Sequence variants of a minibinder against molybdopterin-guanine dinucleotide biosynthesis protein B

The starting design was an 80-residue helical minibinder that lay against molybdopterin-guanine dinucleotide biosynthesis protein B from Gammaproteobacteria, mainly along its own second helix. All structures and effects on binding described here were computed predictions, not laboratory measurements.

Target sequence: MQPMLGITGYSGSGKTTLLEKLLPELLRLGLRVSVIKHSHHNAQIDKEGKDSWRMKEAGATQVMLACDKRWALMTETPKSLTLDYLAQQFSPQMTDLILVEGFKQEPIVKILVHRQDMTKPCPPCDEYVIALATDYPVQTSVPLLDINNPTQIATFILAWYKTTT

Starting binder sequence: DAYARLLAQLDRVIERVPERRRREQFGGAVVKIGGAGLIPDRVIERLRDWAENNPDAQIRELAQEALDYLIEAQREQRAQ

A model of the two together, with the target as the first chain:
């Protein structure tokens, strides 16, 4: 199973922006990365009235939407949805590392992000936090990274990844 | 001290974490050791003992990879 690494922080902390900048850096370092993102919304991937939505409403448990360049498989969530179940959906032939945005309560190793302009204070680093990425200095017991330096963070991630293989 | 806590974390990972998750959490503790400053001989000796003598092949491999990582991290710190 491919290693998983969480990227966690408060809403508005820059998690998604950091992931967007990390992905090309990690690819340049030779890692094929897949992403799991938690959404708090009703995550209807297809719009009401579309053919694929209609097939789902009629009882299809899975619907595949495909075009020349990509496809998406829409699966109605099973009774129990776990992070391990989601991770298993990624092909080993296409994925070396899984980055997980959100799921902050999951017992996986993670990089915690925080910015100085957040109204909430930096959360404590539990044993799952392997680094803290901020835009300001912080007293911490874990490695401190610059949230605005995705090359540094990608290099740190590769170093951790190599200890897992 | 910080190294005692991190060694205790490694012991817990070996004893309690399922094999399929152990690599991630073992590696997480190791990168924290590498970031904490000069690495005491007792950390290196514990890892070397695991790498040479632990009955579990996965733990021997993890310990050797941790040694390689920490030795390189220590060289980089001395280059400052």
């Amino acid at each position: 199973m491919q290693p998983m690494l969480g990227i966690t922080g408060y809403s508005g902390s820059g998690k998604t922006t950091l992931l967007e900048k990390l992905l090309p850096e990690l690819l340049r370092l030779g890692l094929r990365v897949s992403v799991i993102k938690h959404s708090h919304h009703n995550a209807q991937i297809d719009k009401e009235g579309k053919d694929s939505w209609r097939m789902k409403e009629a009882g299809a448990t899975q619907v595949m939407l495909a075009c020349d360049k990509r496809w998406a498989l829409m699966t109605e969530t099973p009774k129990s949805l776990t992070l391990d179940y989601l991770a298993q959906q990624f092909s080993p032939q296409m994925t070396d590392l899984i980055l997980v945005e959100g799921f902050k309560q999951e017992p996986i190793v993670k990089i915690l992000v925080h910015r100085q302009d957040m109204t909430k204070p930096c959360p404590p680093c539990d044993e799952y936090v392997i680094a803290l990425a901020t835009d300001y200095p912080v007293q911490t017991s874990v490695p401190l990274l610059d949230i605005n330096n995705p090359t540094q963070i990608a290099t740190f991630i590769l170093a951790w990844y190599k200890t897992t293989t | 001290d910080a190294y005692a806590r991190l060694l205790a974390q490694l012991d817990r990972v070996i004893e309690r974490v399922p094999e399929r998750r152990r690599r991630e959490q073992f590696g997480g503790a190791v990168v924290k050791i590498g970031g904490a400053g000069l690495i005491p001989d007792r950390v290196i000796e514990r890892l070397r003992d695991w790498a040479e003598n632990n009955p579990d092949a996965q733990i021997r491999e993890l310990a050797q990879e941790a040694l390689d990582y920490l030795i390189e991290a220590q060289r980089e710190q001395r280059a400052q």

On binder helix 2, V31 rested against target F156 and W160. Binder E24 contacted target P3 and hydrogen-bonded to the M4 backbone, while its own backbone bonded to W160. Binder Q25 and K32 met the target around Y128 and I130, and binder R20 and R21 formed salt bridges with target D84. Helices 1 and 4 added flanking contacts with target E127 and T163, respectively. All changes below were made in the binder and compared with the incumbent, the best design up to that point.

Trial 1 tested R12E+K32H. R12 had formed a salt bridge with target E127, while K32 had hydrogen-bonded to the E127 backbone and lain against target I130 and V142. Predicted binding was much weaker, and no reliable pose emerged. Charge repulsion at E127 and the shorter reach of histidine were both plausible causes.

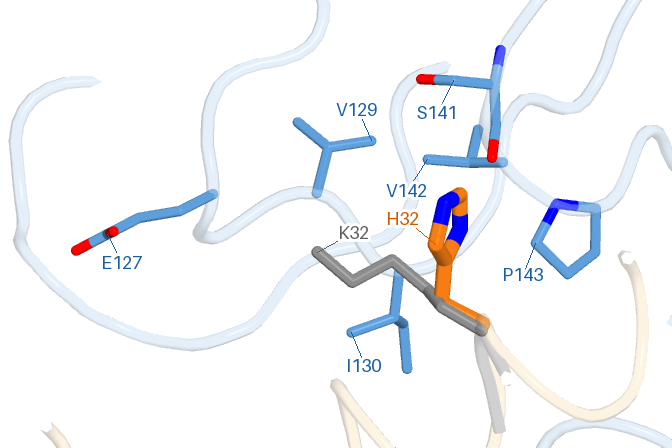
K32H overlaid on the earlier pose near target E127, I130 and V142, with the old side chain gray, the new one orange and target residues blue. In every panel, a dashed line is a polar contact in that particular model; the text counts only contacts that most of the models share.

Trial 2 made Q25I, at a residue that touched target V109 and Y128. Predicted binding was essentially unchanged, and the incumbent stayed. I25 kept the Y128 contact. On binder helix 1, polar bonds to target E127 gave way to packing against E127 and Y128, so losses and gains may have balanced.

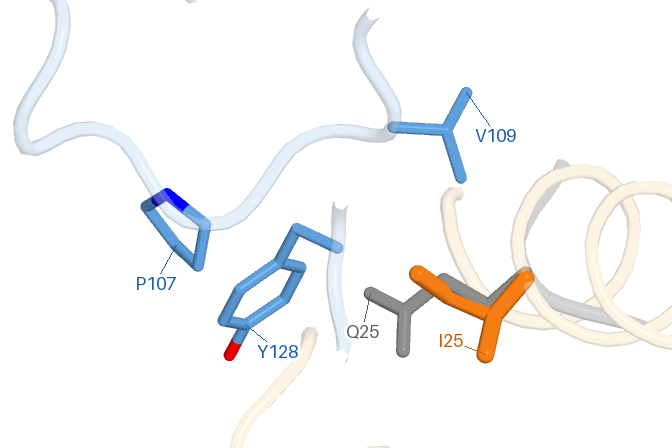
Q25I beside target P107, V109 and Y128.

In trial 3, R23L replaced an arginine that leaned on target T164. The change was expected to hurt greatly, and the binder could not be placed with confidence. A long, polar side chain may have suited this site better, although the T164 contact alone did not explain so large an effect.

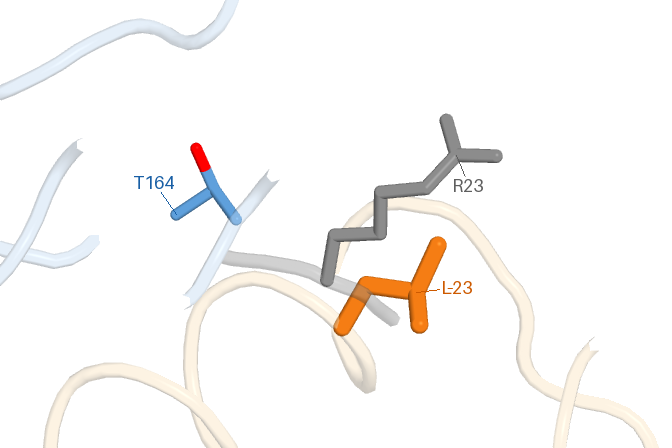
R23L overlaid on the earlier pose beside target T164.

Trial 4 combined E24Q+G28A. E24 had engaged target P3, M4 and W160, and G28 had grazed target I130 and W160. The pair was expected to reduce affinity sharply and gave no dependable pose. Either the lost charge or a methyl group crowding the target surface could have been responsible.

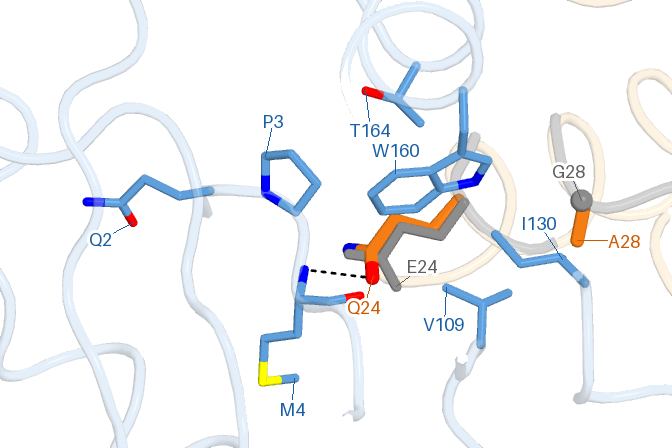
E24Q+G28A among target P3, M4, I130 and W160.

Trial 5 introduced A29V+A66G, on helices 2 and 4, where neither alanine had a steady target contact. Predicted binding was much stronger, and the variant became the incumbent. The new residues also lacked steady contacts, but binder R23 gained a hydrogen bond to the target M1 backbone and binder E65 met target T163, while binder R12 lost its salt bridge. The helices may have settled differently against each other, though neither change could be credited separately.

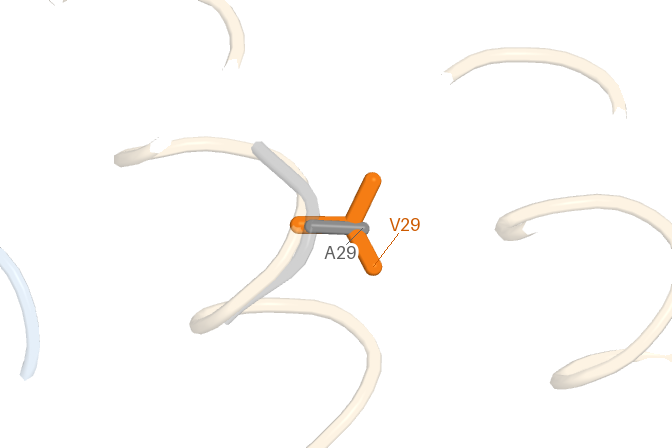
A29V, with no target residue near enough to be drawn.

Trial 6 examined R23T+K32L. R23 had contacted target M1 and T164, and K32 had contacted target E127, I130 and V142. Expected affinity fell steeply, leaving the bound arrangement uncertain. Both replacements were shorter and uncharged, and probably could not reproduce the hydrogen bonds to the target backbone.

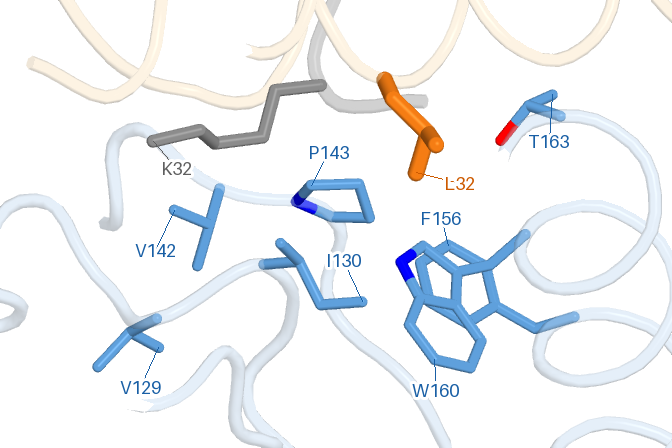
K32L with target I130, V142, P143 and F156.

In trial 7, R20F+R23E altered R20, which only brushed target M1 and D84, and R23, which bonded to the M1 backbone and touched target T164. Predicted binding was far weaker, with no trustworthy pose. Glutamate could not donate arginine's hydrogen bond, and removing positive charge near target D84 may have added to the cost.

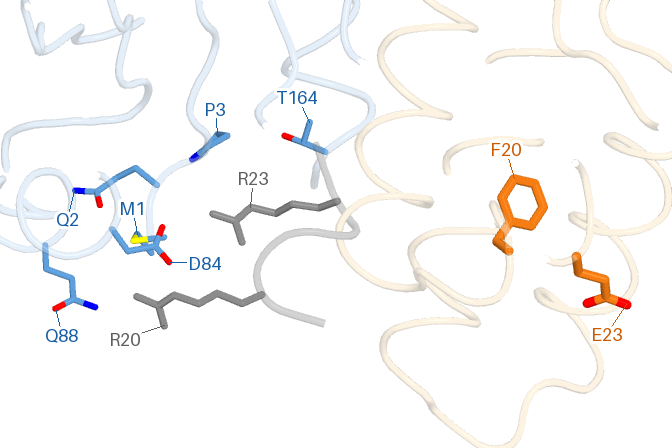
R20F+R23E overlaid on the earlier pose near target M1, P3, D84 and T164.

Trial 8 tested G28I+L62I. G28 had lain just within reach of target I130 and W160, and L62 had rested on target T164. These changes were expected to hurt severely, and the model found no convincing placement. As with alanine in trial 4, a side chain at binder position 28 may have obstructed the approach of helix 2, but neither trial isolated that position.

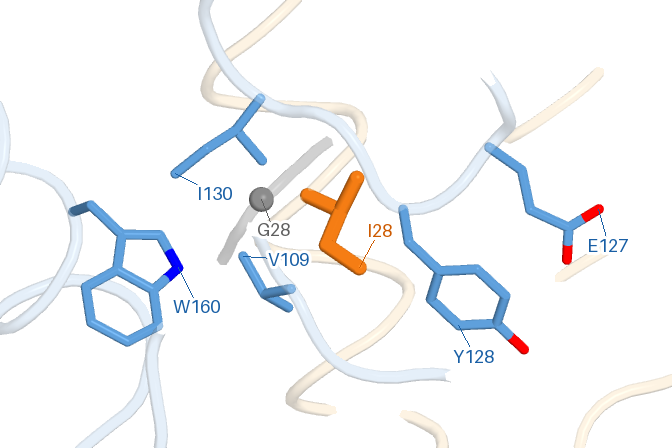
G28I near target V109, Y128, I130 and W160.

Trial 9 made V30M+K32I. V30 had marginal contact with target T163, whereas K32 spanned target E127, I130 and V142. The variant was expected to reduce affinity greatly, and its pose was unresolved. Isoleucine could not supply lysine's hydrogen bond, a possible cause alongside the added bulk of methionine.

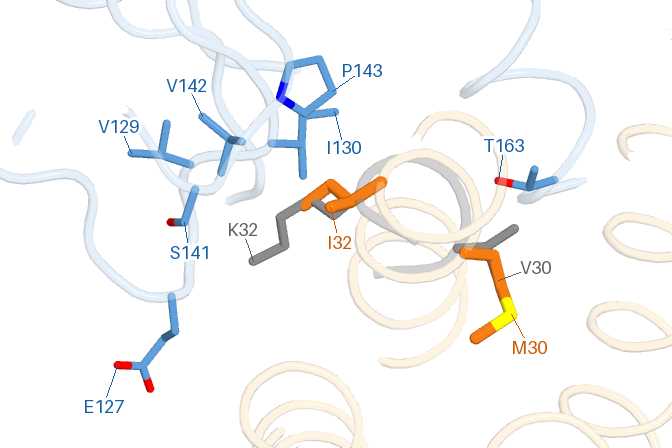
V30M+K32I with target E127, I130, V142 and T163.

In trial 10, Y3F+E61R changed residues on helices 1 and 4 that had no persistent target contact. Predicted binding was stronger, and both changes were carried forward. F3 still made no steady contact, while R61 lightly touched target T165. A positive charge may have suited the end of the target chain better than a negative one, but the sparse contacts did not establish which change mattered.

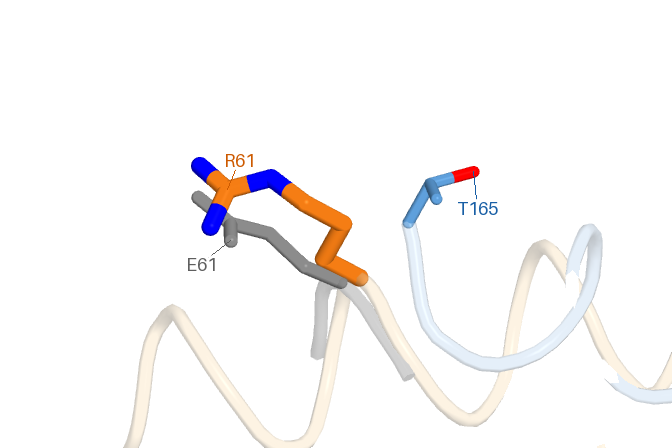
E61R beside target T165.

Trial 11 combined E24T+L62N. E24 had contacted target P3, M4 and W160, and L62 by now only skimmed target T163. The pair was expected neither to help nor to hurt and was not kept. T24 lost the M4 hydrogen bond but preserved the P3 and W160 packing and its backbone bond to W160, while N62 remained peripheral. Binder R20 gained contact with target M1, and binder R23 bonded to the target T164 backbone, perhaps in compensation. A negative charge at binder position 24 thus appeared dispensable in this background.

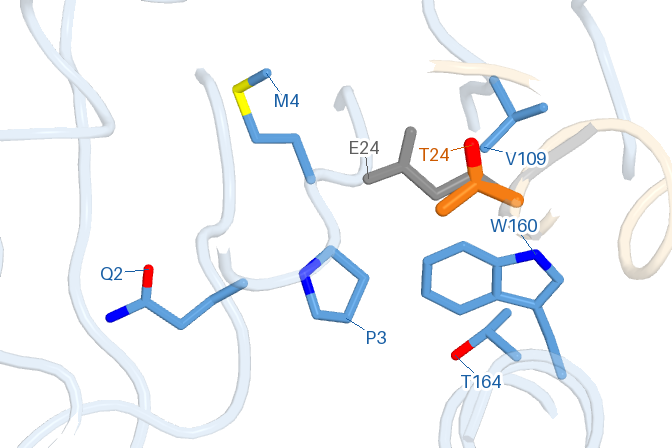
E24T among target P3, M4 and W160.

Trial 12 applied L62F alone, at the same glancing contact with target T163. Expected affinity stayed about level, and the incumbent was retained. The ring made no more contact than leucine had, consistent with a position at the rim. New hydrogen bonds from binder R23 and Q25 to the target backbone at T164 and P107 brought no evident benefit.

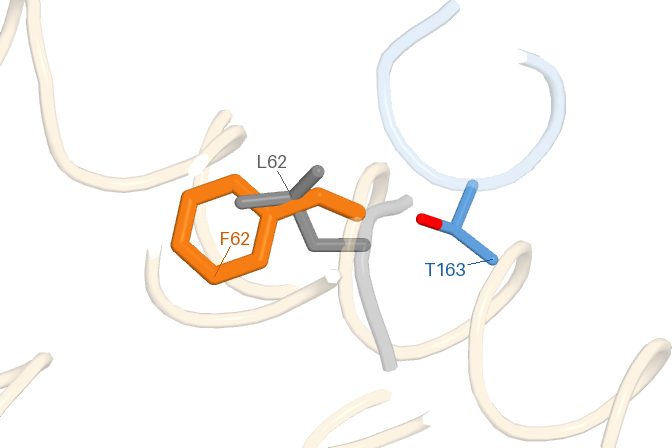
L62F beside target T163.

Trial 13 reversed a charge on helix 4 with E65R, where glutamate had lain against target T163. The change was expected to enhance affinity and entered the incumbent. R65 kept that contact and extended to target T165. Its greater reach, and possibly its positive charge near the target's C-terminus, offered a likely explanation.

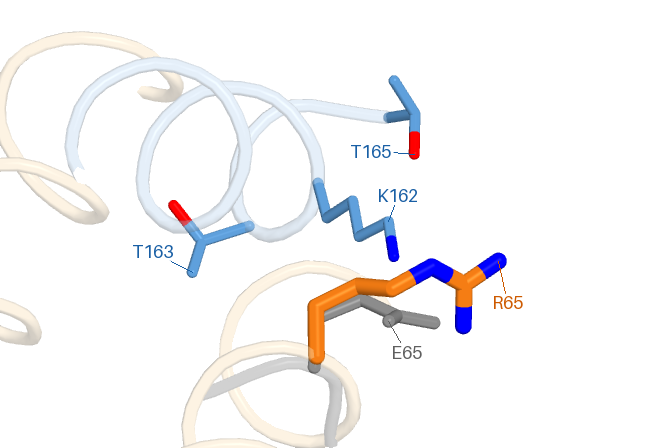
E65R with target K162, T163 and T165.

In trial 14, V31F enlarged a residue seated against target I130, F156 and W160. Predicted binding was much weaker. F31 still touched F156 and W160 but exchanged I130 for target A159 and T163, while binder R65 lost T163 and binder Y69 lost A159. The ring probably displaced helix 4 from this surface, a cost that polar bonds gained by binder R12 and Q25 did not appear to offset.

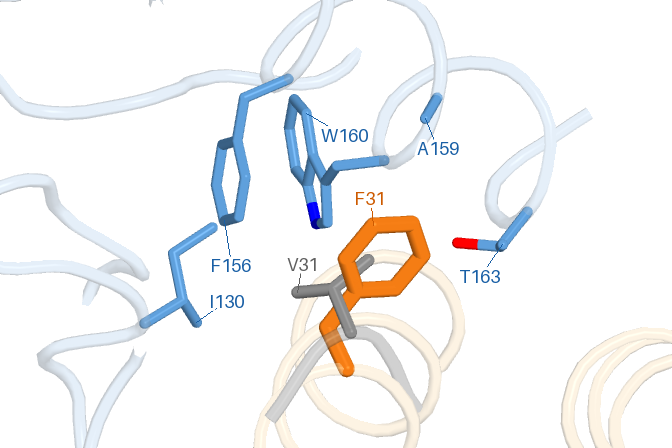
V31F among target I130, F156, A159, W160 and T163.

Trial 15 tested G27Q+K32M. G27 had faint contact with target W160 and T163, and K32 bonded to the target E127 backbone while lying along I130, V142 and P143. A large loss of affinity was predicted, without a well-defined complex. Glutamine may have crowded the interface, and methionine resembled lysine in shape but lacked its hydrogen-bonding amine.

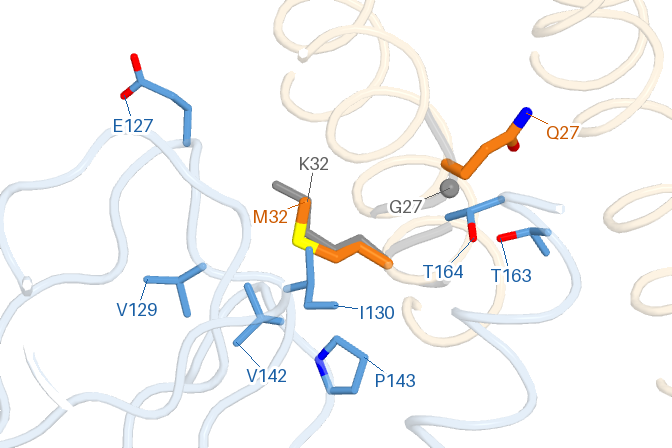
G27Q+K32M with target E127, I130, V142 and T163.

Trial 16 made R23L+K32L, replacing residues that hydrogen-bonded to the target backbone at M1 and E127. The pair was expected to hurt and was not adopted. L23 contacted target P3 and T164, and L32 contacted target I130 and V142, but both hydrogen bonds were gone. Binder V31 also lost target I130, and binder Y69 lost target A159. Hydrophobic packing apparently replaced only part of what the basic residues provided. The penalty was milder than in trials 3 and 6, perhaps because the changes accumulated since then helped hold the pose.

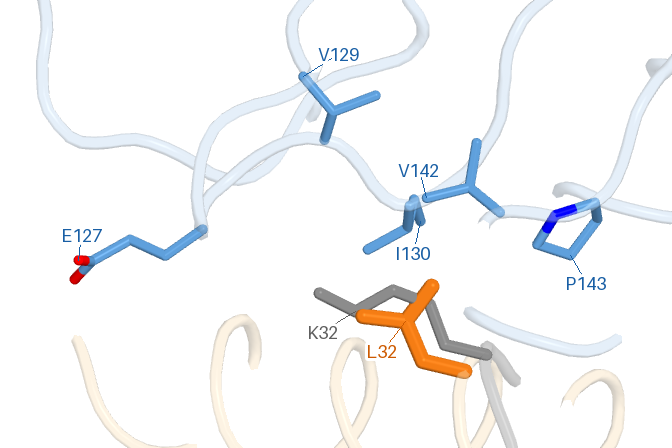
K32L beside target E127, I130, V142 and P143.

The best design overall was the incumbent from trial 13, carrying Y3F+A29V+E61R+E65R+A66G. Its predicted binding was much stronger than that of the starting design, and its interface was modelled with confidence, including a hydrogen bond from binder R61 to the target T165 backbone.

Final binder sequence: DAFARLLAQLDRVIERVPERRRREQFGGVVVKIGGAGLIPDRVIERLRDWAENNPDAQIRRLAQRGLDYLIEAQREQRAQ

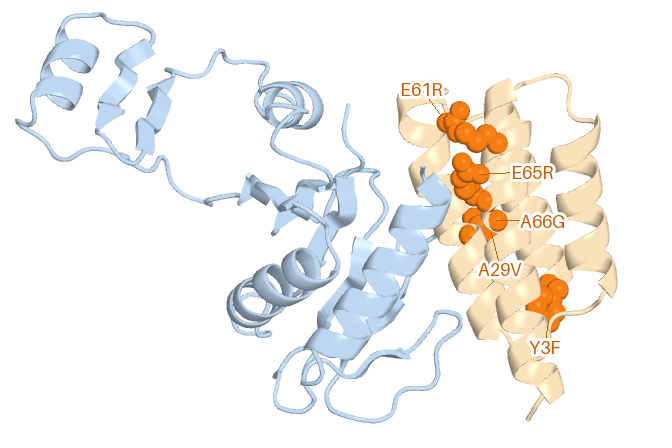
The final complex, with the target pale blue, the binder pale orange and side chains that differ from the start shown as orange spheres.

The predictions favored a binder whose second helix lay close against the hydrophobic target surface of I130, F156 and W160, with a compact valine at binder position 31 and, on the evidence of paired changes, glycines at 27 and 28. On either side, they favored long basic residues, binder R23 and K32, that could pack against the target and also hydrogen-bond to its backbone. Binder position 24 contacted target P3 and W160 as either glutamate or threonine, and positions 25 and 62 tolerated some variation. On helix 4, arginine was preferred at 65, and possibly at 61, facing the end of the target chain, while binder V29 and G66 were favored as a pair without steady target contact. The predictions argued against an aromatic ring at binder position 31, added bulk at 27 or 28, and shorter, hydrophobic or acidic replacements for R23 and K32 of the kinds tried here.